Engineer: What surface of the target does the binder cover?

Analyst: A stretch of beta strands bearing aromatic, aliphatic and polar side chains, in the chitin-binding R&R domain of larval/pupal rigid cuticle protein 66 from Hyalophora cecropia. The structures and every verdict on binding are computed, not measured.

Engineer: The target sequence is SDFSSFSYGVADPSTGDFKSQIESRLGDNVQGQYSLLESDGTQRTVDYAAGSEGFNAVVRKDPALIAAAPYIT

The starting minibinder, 77 residues long, is GRVRAKRYRKSDFPPDLALYYAKIVAIVPPDDDDDEPVTVTGTRDGNTLTLRFTGPRNYVAIAILDDDEVEIKYEDN

Predicted structure:
């Protein structure tokens, strides 16, 4: 069987570029997650899977990657 | 919303179909302004990928695969 996986990430506070991707593949079956910080300060996260059953994903929009921003105090 | 069509180079897309869907989902802004998740289902017919977004609103994005370009049509809301 053909197995591969990768991860990728950028975290650059000086430019505001924050994104990541994790994916694994086994044959024709793929699953992964992609996340990026959008210009409006929100994070878009996509959990996806694809295979013989087709493509499925859940997209969610979170306040920001800064997990502690409004809740640190 | 407004219907938009944007063209991208195929070299900007990963070589496998699952990643095509994932990148299209990242490009098309989902209608999730109230933080509710959006479920996406993608199907392929020849060189046409159809992505159905289900959430606060239901809508469709269509990607047409050409020799060296991908055209993505979607409703901008």
């Amino acid at each position: 069987s053909d197995f591969s996986s990768f991860s990728y990430g950028v975290a650059d506070p000086s430019t505001g570029d924050f994104k990541s991707q994790i994916e694994s593949r086994l044959g024709d079956n793929v699953q992964g997650q992609y996340s990026l910080l959008e210009s409006d300060g929100t994070q878009r996260t996509v959990d996806y899977a694809a295979g013989s059953e087709g493509f499925n994903a859940v997209v969610r929009k979170d306040p920001a990657l800064i997990a502690a921003a409004p809740y640190i105090t | 919303g407004r219907v938009r069509a944007k063209r991208y180079r195929k070299s900007d897309f990963p070589p496998d179909l699952a990643l095509y869907y994932a990148k299209i989902v990242a490009i098309v802004p989902p209608d999730d302004d109230d933080d509710e998740p959006v479920t996406v289902t993608g199907t392929r017919d020849g060189n046409t990928l159809t992505l159905r977004f289900t959430g606060p609103r239901n809508y469709v994005a269509i990607a047409i695969l050409d020799d060296d370009e991908v055209e993505i049509k979607y409703e901008d809301n």

Does Y21M, in the binder's first helix, make it a weaker binder in the predictions?

Analyst: Tyr21 has no contacts to go by, since the starting design has no reliable placement on the target. Predicted binding is not weaker, just about equivalent. Met21 rests against target Phe55, but the start remains the working design.

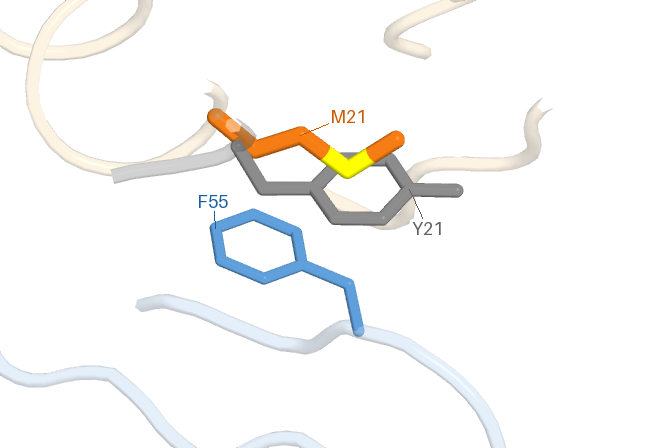
Y21M beside target Phe55, with the old side chain gray, the new one orange and the target blue. Here and below, any dashes link polar atoms that lie close in one sampled model; the description keeps to bonds found in a majority of the models.

Engineer: With L19A, in the same helix, is the binder expected to become less sticky?

Analyst: Leu19 likewise has no defined partner. The design is predicted to be about equally sticky, and its placement stays uncertain, so the substitution is set aside.

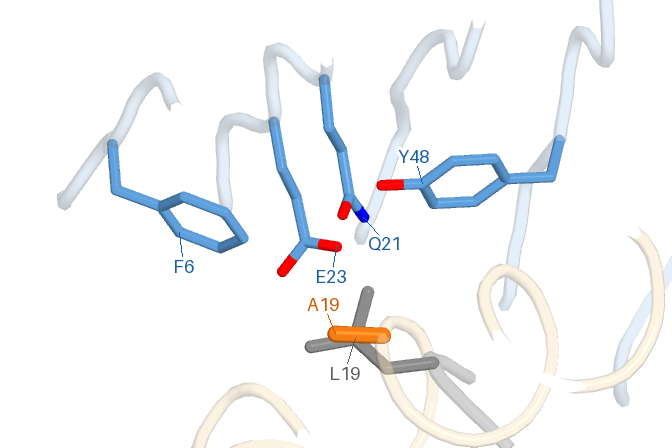
L19A with target Phe6, Gln21, Glu23 and Tyr48.

Engineer: Does L19A together with K23R in the helix and E69D in strand 5 bring stronger predicted binding?

Analyst: None of the old residues has assignable contacts. Yes, predicted binding is slightly stronger, and this becomes the working design. Ala19's backbone hydrogen-bonds to target Glu23. Arg23 lies against target Tyr34, though near the like charge of target Lys19, and Asp69 makes no lasting contact. Since L19A alone changes little, the gain probably needs at least one of the other substitutions.

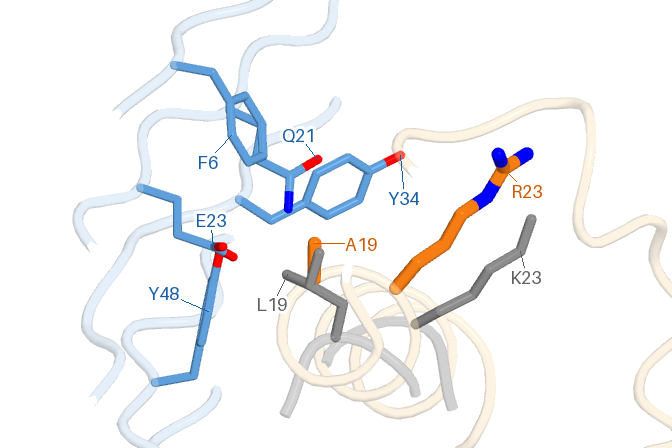
L19A and K23R with target Phe6, Gln21, Glu23, Tyr34 and Tyr48.

Engineer: Might Y21F with P29V make it a weaker binder, as modelled?

Analyst: Tyr21 now sits against target Phe55, and Pro29, in a loop, grazes target Arg44 and Val59. Yes, the prediction is a weaker binder, with no dependable placement. Losing the hydroxyl or the proline's rigidity could be responsible.

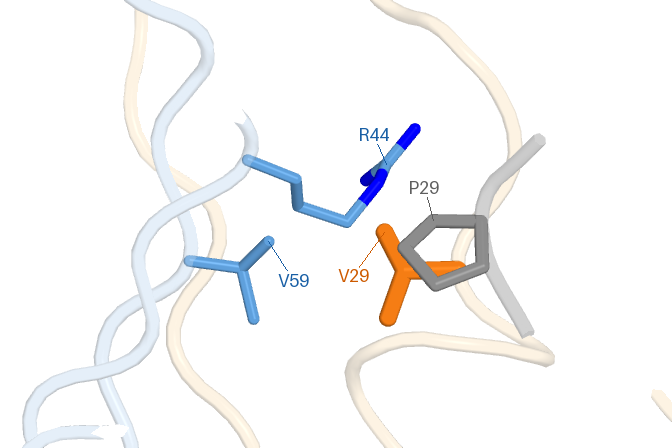
P29V with target Arg44 and Val59.

Engineer: With V25A, P29D and V38A, is it predicted to become less sticky?

Analyst: Val25 in the helix contacts target Val46 and Phe55, Pro29 has those same glancing contacts, and Val38 in strand 2 shares a backbone hydrogen bond with target Val59. Yes, it is modelled as less sticky, and no clear arrangement emerges. Trimming the valines may remove hydrophobic packing and loosen the strand, but no substitution is isolated.

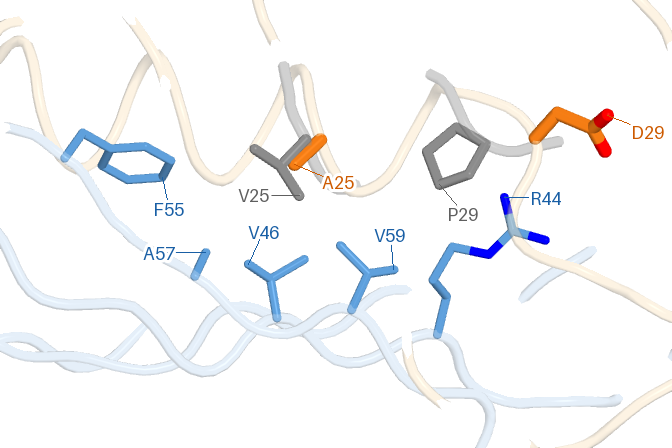
V25A and P29D with target Arg44, Val46, Phe55, Ala57 and Val59.

Engineer: Does D32Q bring stronger predicted binding than the working design's?

Analyst: Asp32, in a loop, only brushes target Arg44 and Lys61. No, computed binding roughly matches, although the placement becomes uncertain. The negative charge seems to contribute little, and the working design stays as it is.

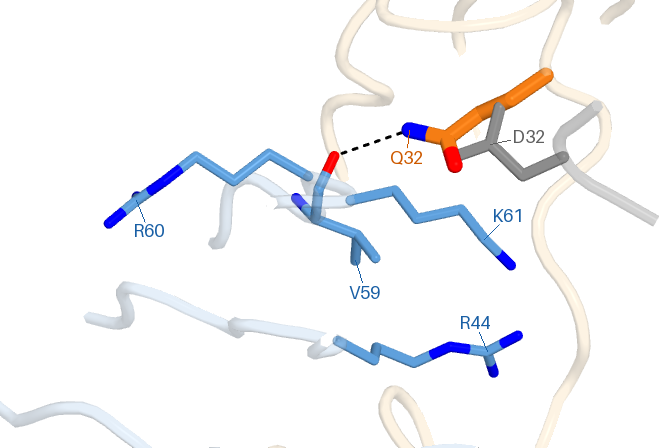
D32Q with target Arg44, Val59, Arg60 and Lys61.

Engineer: I wonder whether Y21A, A26E and Y59I are predicted to make it a weaker binder.

Analyst: Tyr21 meets target Phe55. Ala26, in the helix, touches target Tyr34 and hydrogen-bonds through its backbone to target Arg44, while Tyr59 in strand 4 has no regular partner. Yes, weaker binding is expected, and the binder finds no convincing position. Alanine may be too short to cover Phe55, or glutamate too large and charged beside Tyr34.

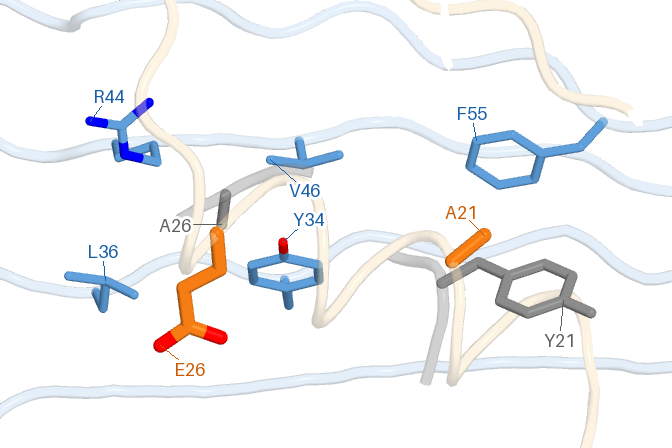
A26E and Y21A with target Tyr34, Leu36, Arg44, Val46 and Phe55.

Engineer: With Y20A and Y21M, is the binder modelled as less sticky?

Analyst: Tyr20, in the helix, has no consistent target contact, while Tyr21 leans on target Phe55. No, it is predicted to be far stickier, and both substitutions enter the working design. Met21 keeps the Phe55 contact and Ala20 still has none. Elsewhere, Ala18 gains packing against target Tyr48, Ala19 a backbone hydrogen bond to target Gln21, and Arg23 packing against target Tyr8. Shedding two bulky rings may let the helix settle better. Y21M alone is predicted to be about neutral in the starting design, so neither substitution earns sole credit.

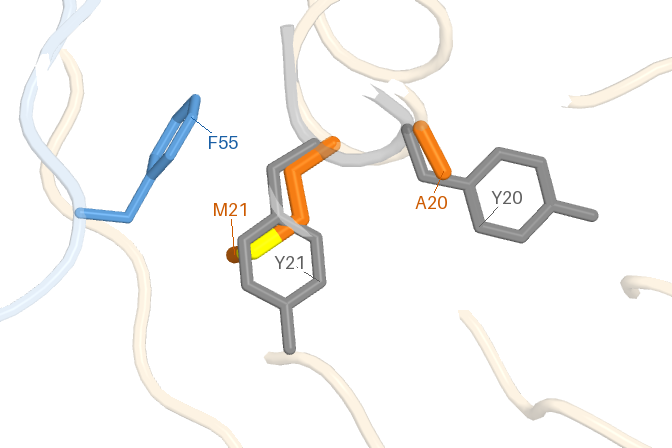
Y21M and Y20A with target Phe55.

Engineer: Does M21F bring stronger computed binding?

Analyst: Met21 lies against target Phe55. No, predicted binding weakens greatly. Phe21 still reaches Phe55, and Ala22 gains contacts with target Tyr34 and Phe55. But Ala18 loses target Tyr48, and Ala19 loses both its packing against target Phe6 and its bond to target Gln21. The rigid ring apparently shifts the helix, whereas flexible methionine can meet Phe55 while the earlier turn stays seated.

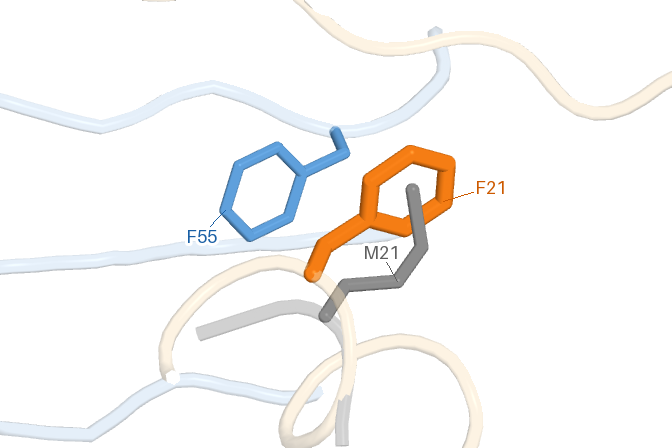
M21F with target Phe55.

Engineer: Would P14Q with A18I be expected to make a weaker binder?

Analyst: Pro14, in the loop before the helix, skims target Gln21, and Ala18 nestles against target Val30 and Tyr48. Yes, far weaker by prediction, with no trustworthy placement. Branched isoleucine may not fit where a methyl group does, though losing the proline could also matter.

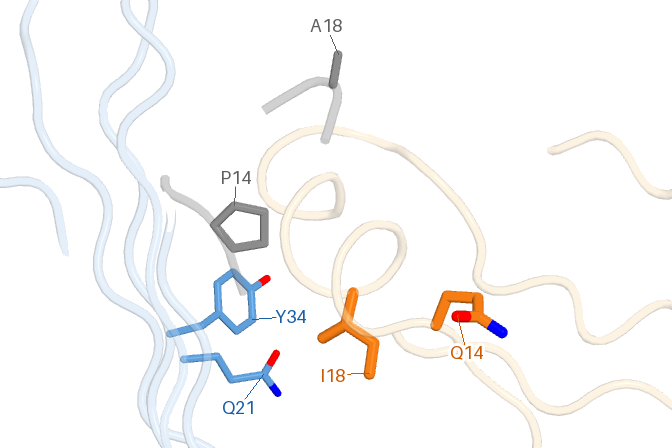
A18I and P14Q with target Gln21 and Tyr34, the old binder overlaid on the new pose.

Engineer: With M21Y and R23K, is it predicted to become less sticky?

Analyst: Met21 contacts target Phe55. Arg23 lies along target Tyr8, Gln21 and Tyr34, and hydrogen-bonds to that glutamine. Yes, it is computed to be much less sticky, and its position is unresolved. Tyrosine may pose the same problem as phenylalanine, and lysine keeps the charge but lacks the flat guanidinium group that suits aromatic neighbours.

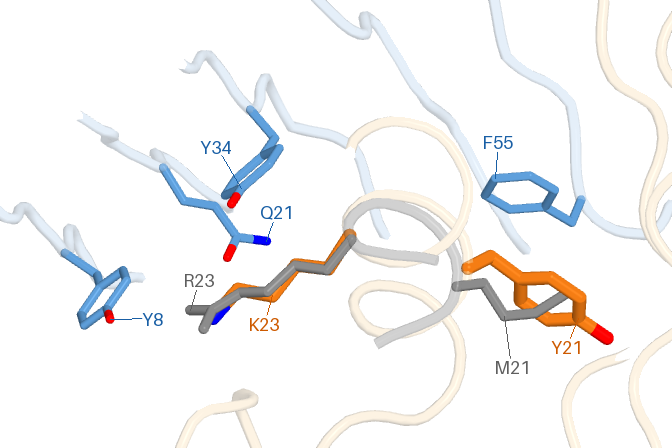
R23K and M21Y with target Tyr8, Gln21, Tyr34 and Phe55.

Engineer: Do A19L, M21Y and E36G bring stronger predicted binding?

Analyst: Ala19 touches target Phe6 and bonds through its backbone to target Gln21, Met21 meets target Phe55, and Glu36, in a loop, has no stable partner. No, modelled binding weakens sharply, leaving no clear placement. Leucine and tyrosine could both crowd the helix's contact face, but their effects cannot be separated from the glycine's.

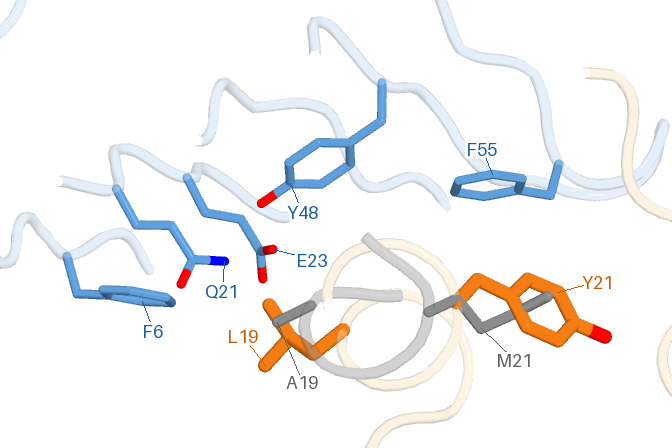
A19L and M21Y with target Phe6, Gln21, Glu23, Tyr48 and Phe55.

Engineer: Can you tell me if D16Y, A18Y and V25M are expected to make it a weaker binder?

Analyst: Asp16, in a loop, forms a salt bridge with target Arg25, though it is close to the like-charged target Glu23. Ala18 contacts target Val30 and Tyr48, and Val25 target Val46 and Phe55. Yes, a far weaker binder is predicted, without a credible docking position. All three side chains grow and a charge disappears, so crowding and a lost salt bridge are both plausible.

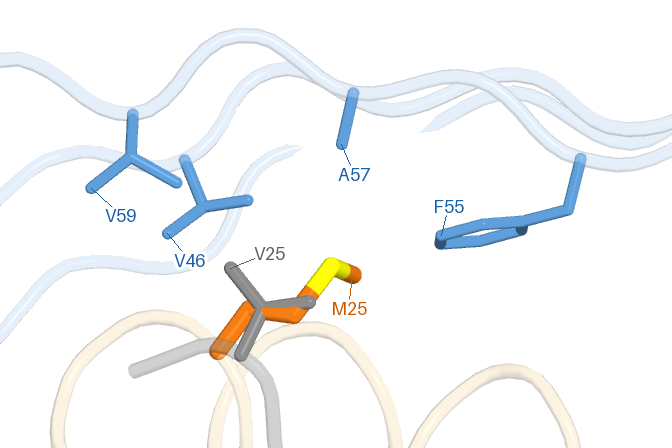
V25M with target Val46, Phe55, Ala57 and Val59.

Engineer: With V60T, is the binder computed to be less sticky?

Analyst: Val60, in strand 4, makes no persistent contact with the target. No, it is predicted to be stickier, and V60T joins the working design. Thr60 has no regular target partner either, so the contacts do not explain the gain.

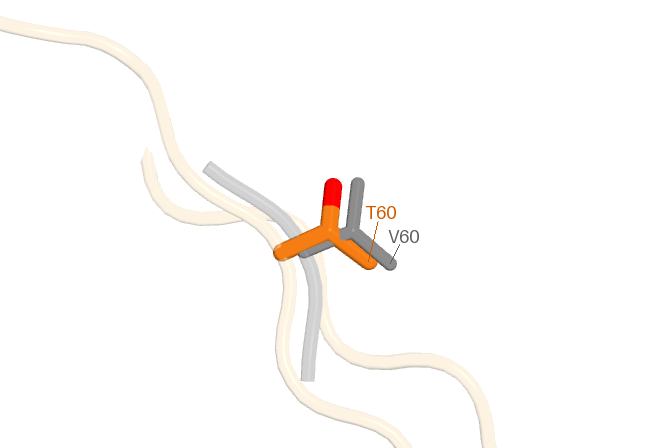
V60T, with no target residue near enough to draw.

Engineer: Do P30A and V38F bring stronger modelled binding than the working design's?

Analyst: Pro30, in a loop, rests on target Arg44, and Val38 pairs backbone to backbone with target Val59. No, predicted binding weakens. Phe38 keeps the pairing, Ala30's backbone bonds to Arg44, and Asp31 and Asp32 gain hydrogen bonds with target Lys61, but Ala18 loses target Tyr48. The loop's new bonds may come at the expense of the helix's fit.

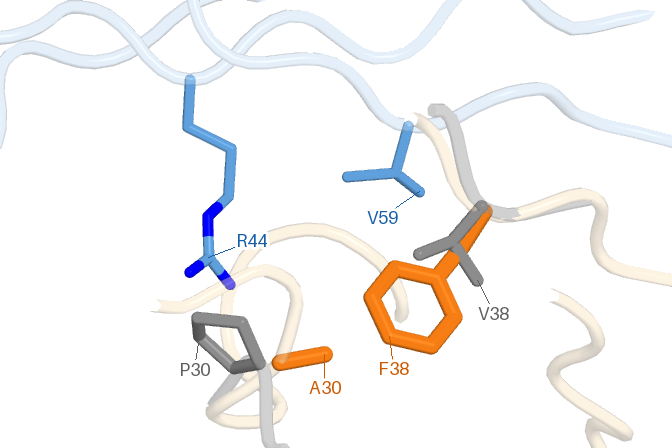
V38F and P30A with target Arg44 and Val59.

Engineer: Which design comes out best overall?

Analyst: The one carrying L19A, Y20A, Y21M, K23R, V60T and E69D. It is predicted to bind far better than the start, with moderate confidence in the modelled interface. Its sequence is GRVRAKRYRKSDFPPDLAAAMARIVAIVPPDDDDDEPVTVTGTRDGNTLTLRFTGPRNYTAIAILDDDDVEIKYEDN

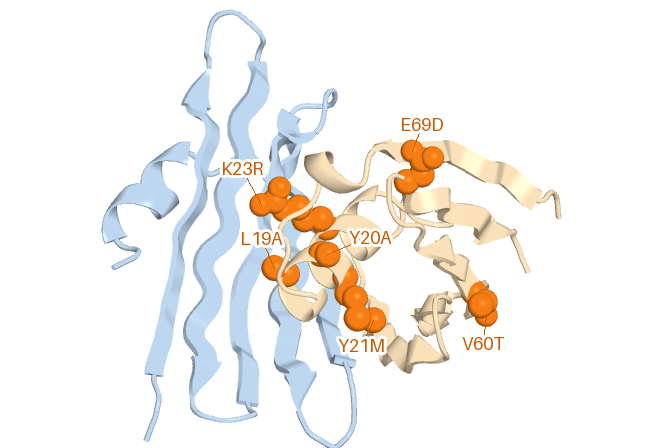
The final complex, with the target pale blue, the binder pale orange and side chains that differ from the start as orange spheres.

Engineer: So what does this target want from a binder?

Analyst: The predictions favor a helix with small side chains facing the target's aromatic rings: Ala18 against Val30 and Tyr48, Ala19 against Phe6, Ala22 against Tyr48, and Ala26 against Tyr34. They favor flexible methionine at binder position 21, which joins Val25 and Leu51 around target Phe55, and arginine at 23, reaching target Tyr8, Tyr34 and Gln21.

Alongside the helix, binder Val38, Val40 and Gly42 pair through their backbones with target Val59, Ala57 and Phe55. In the loops, Asp16 offers a negative charge to target Arg25, while Pro30 and the backbone of Val28 engage target Arg44.

The clearest thing to avoid is an aromatic ring in place of Met21. Enlarging Ala18, Ala19 or Ala26, or replacing Arg23, Val25, Val38 or the loop prolines at 14, 29 and 30, also looks unfavorable, though that evidence comes from combined substitutions. Above all, the predictions favor keeping the helix seated over adding contacts elsewhere.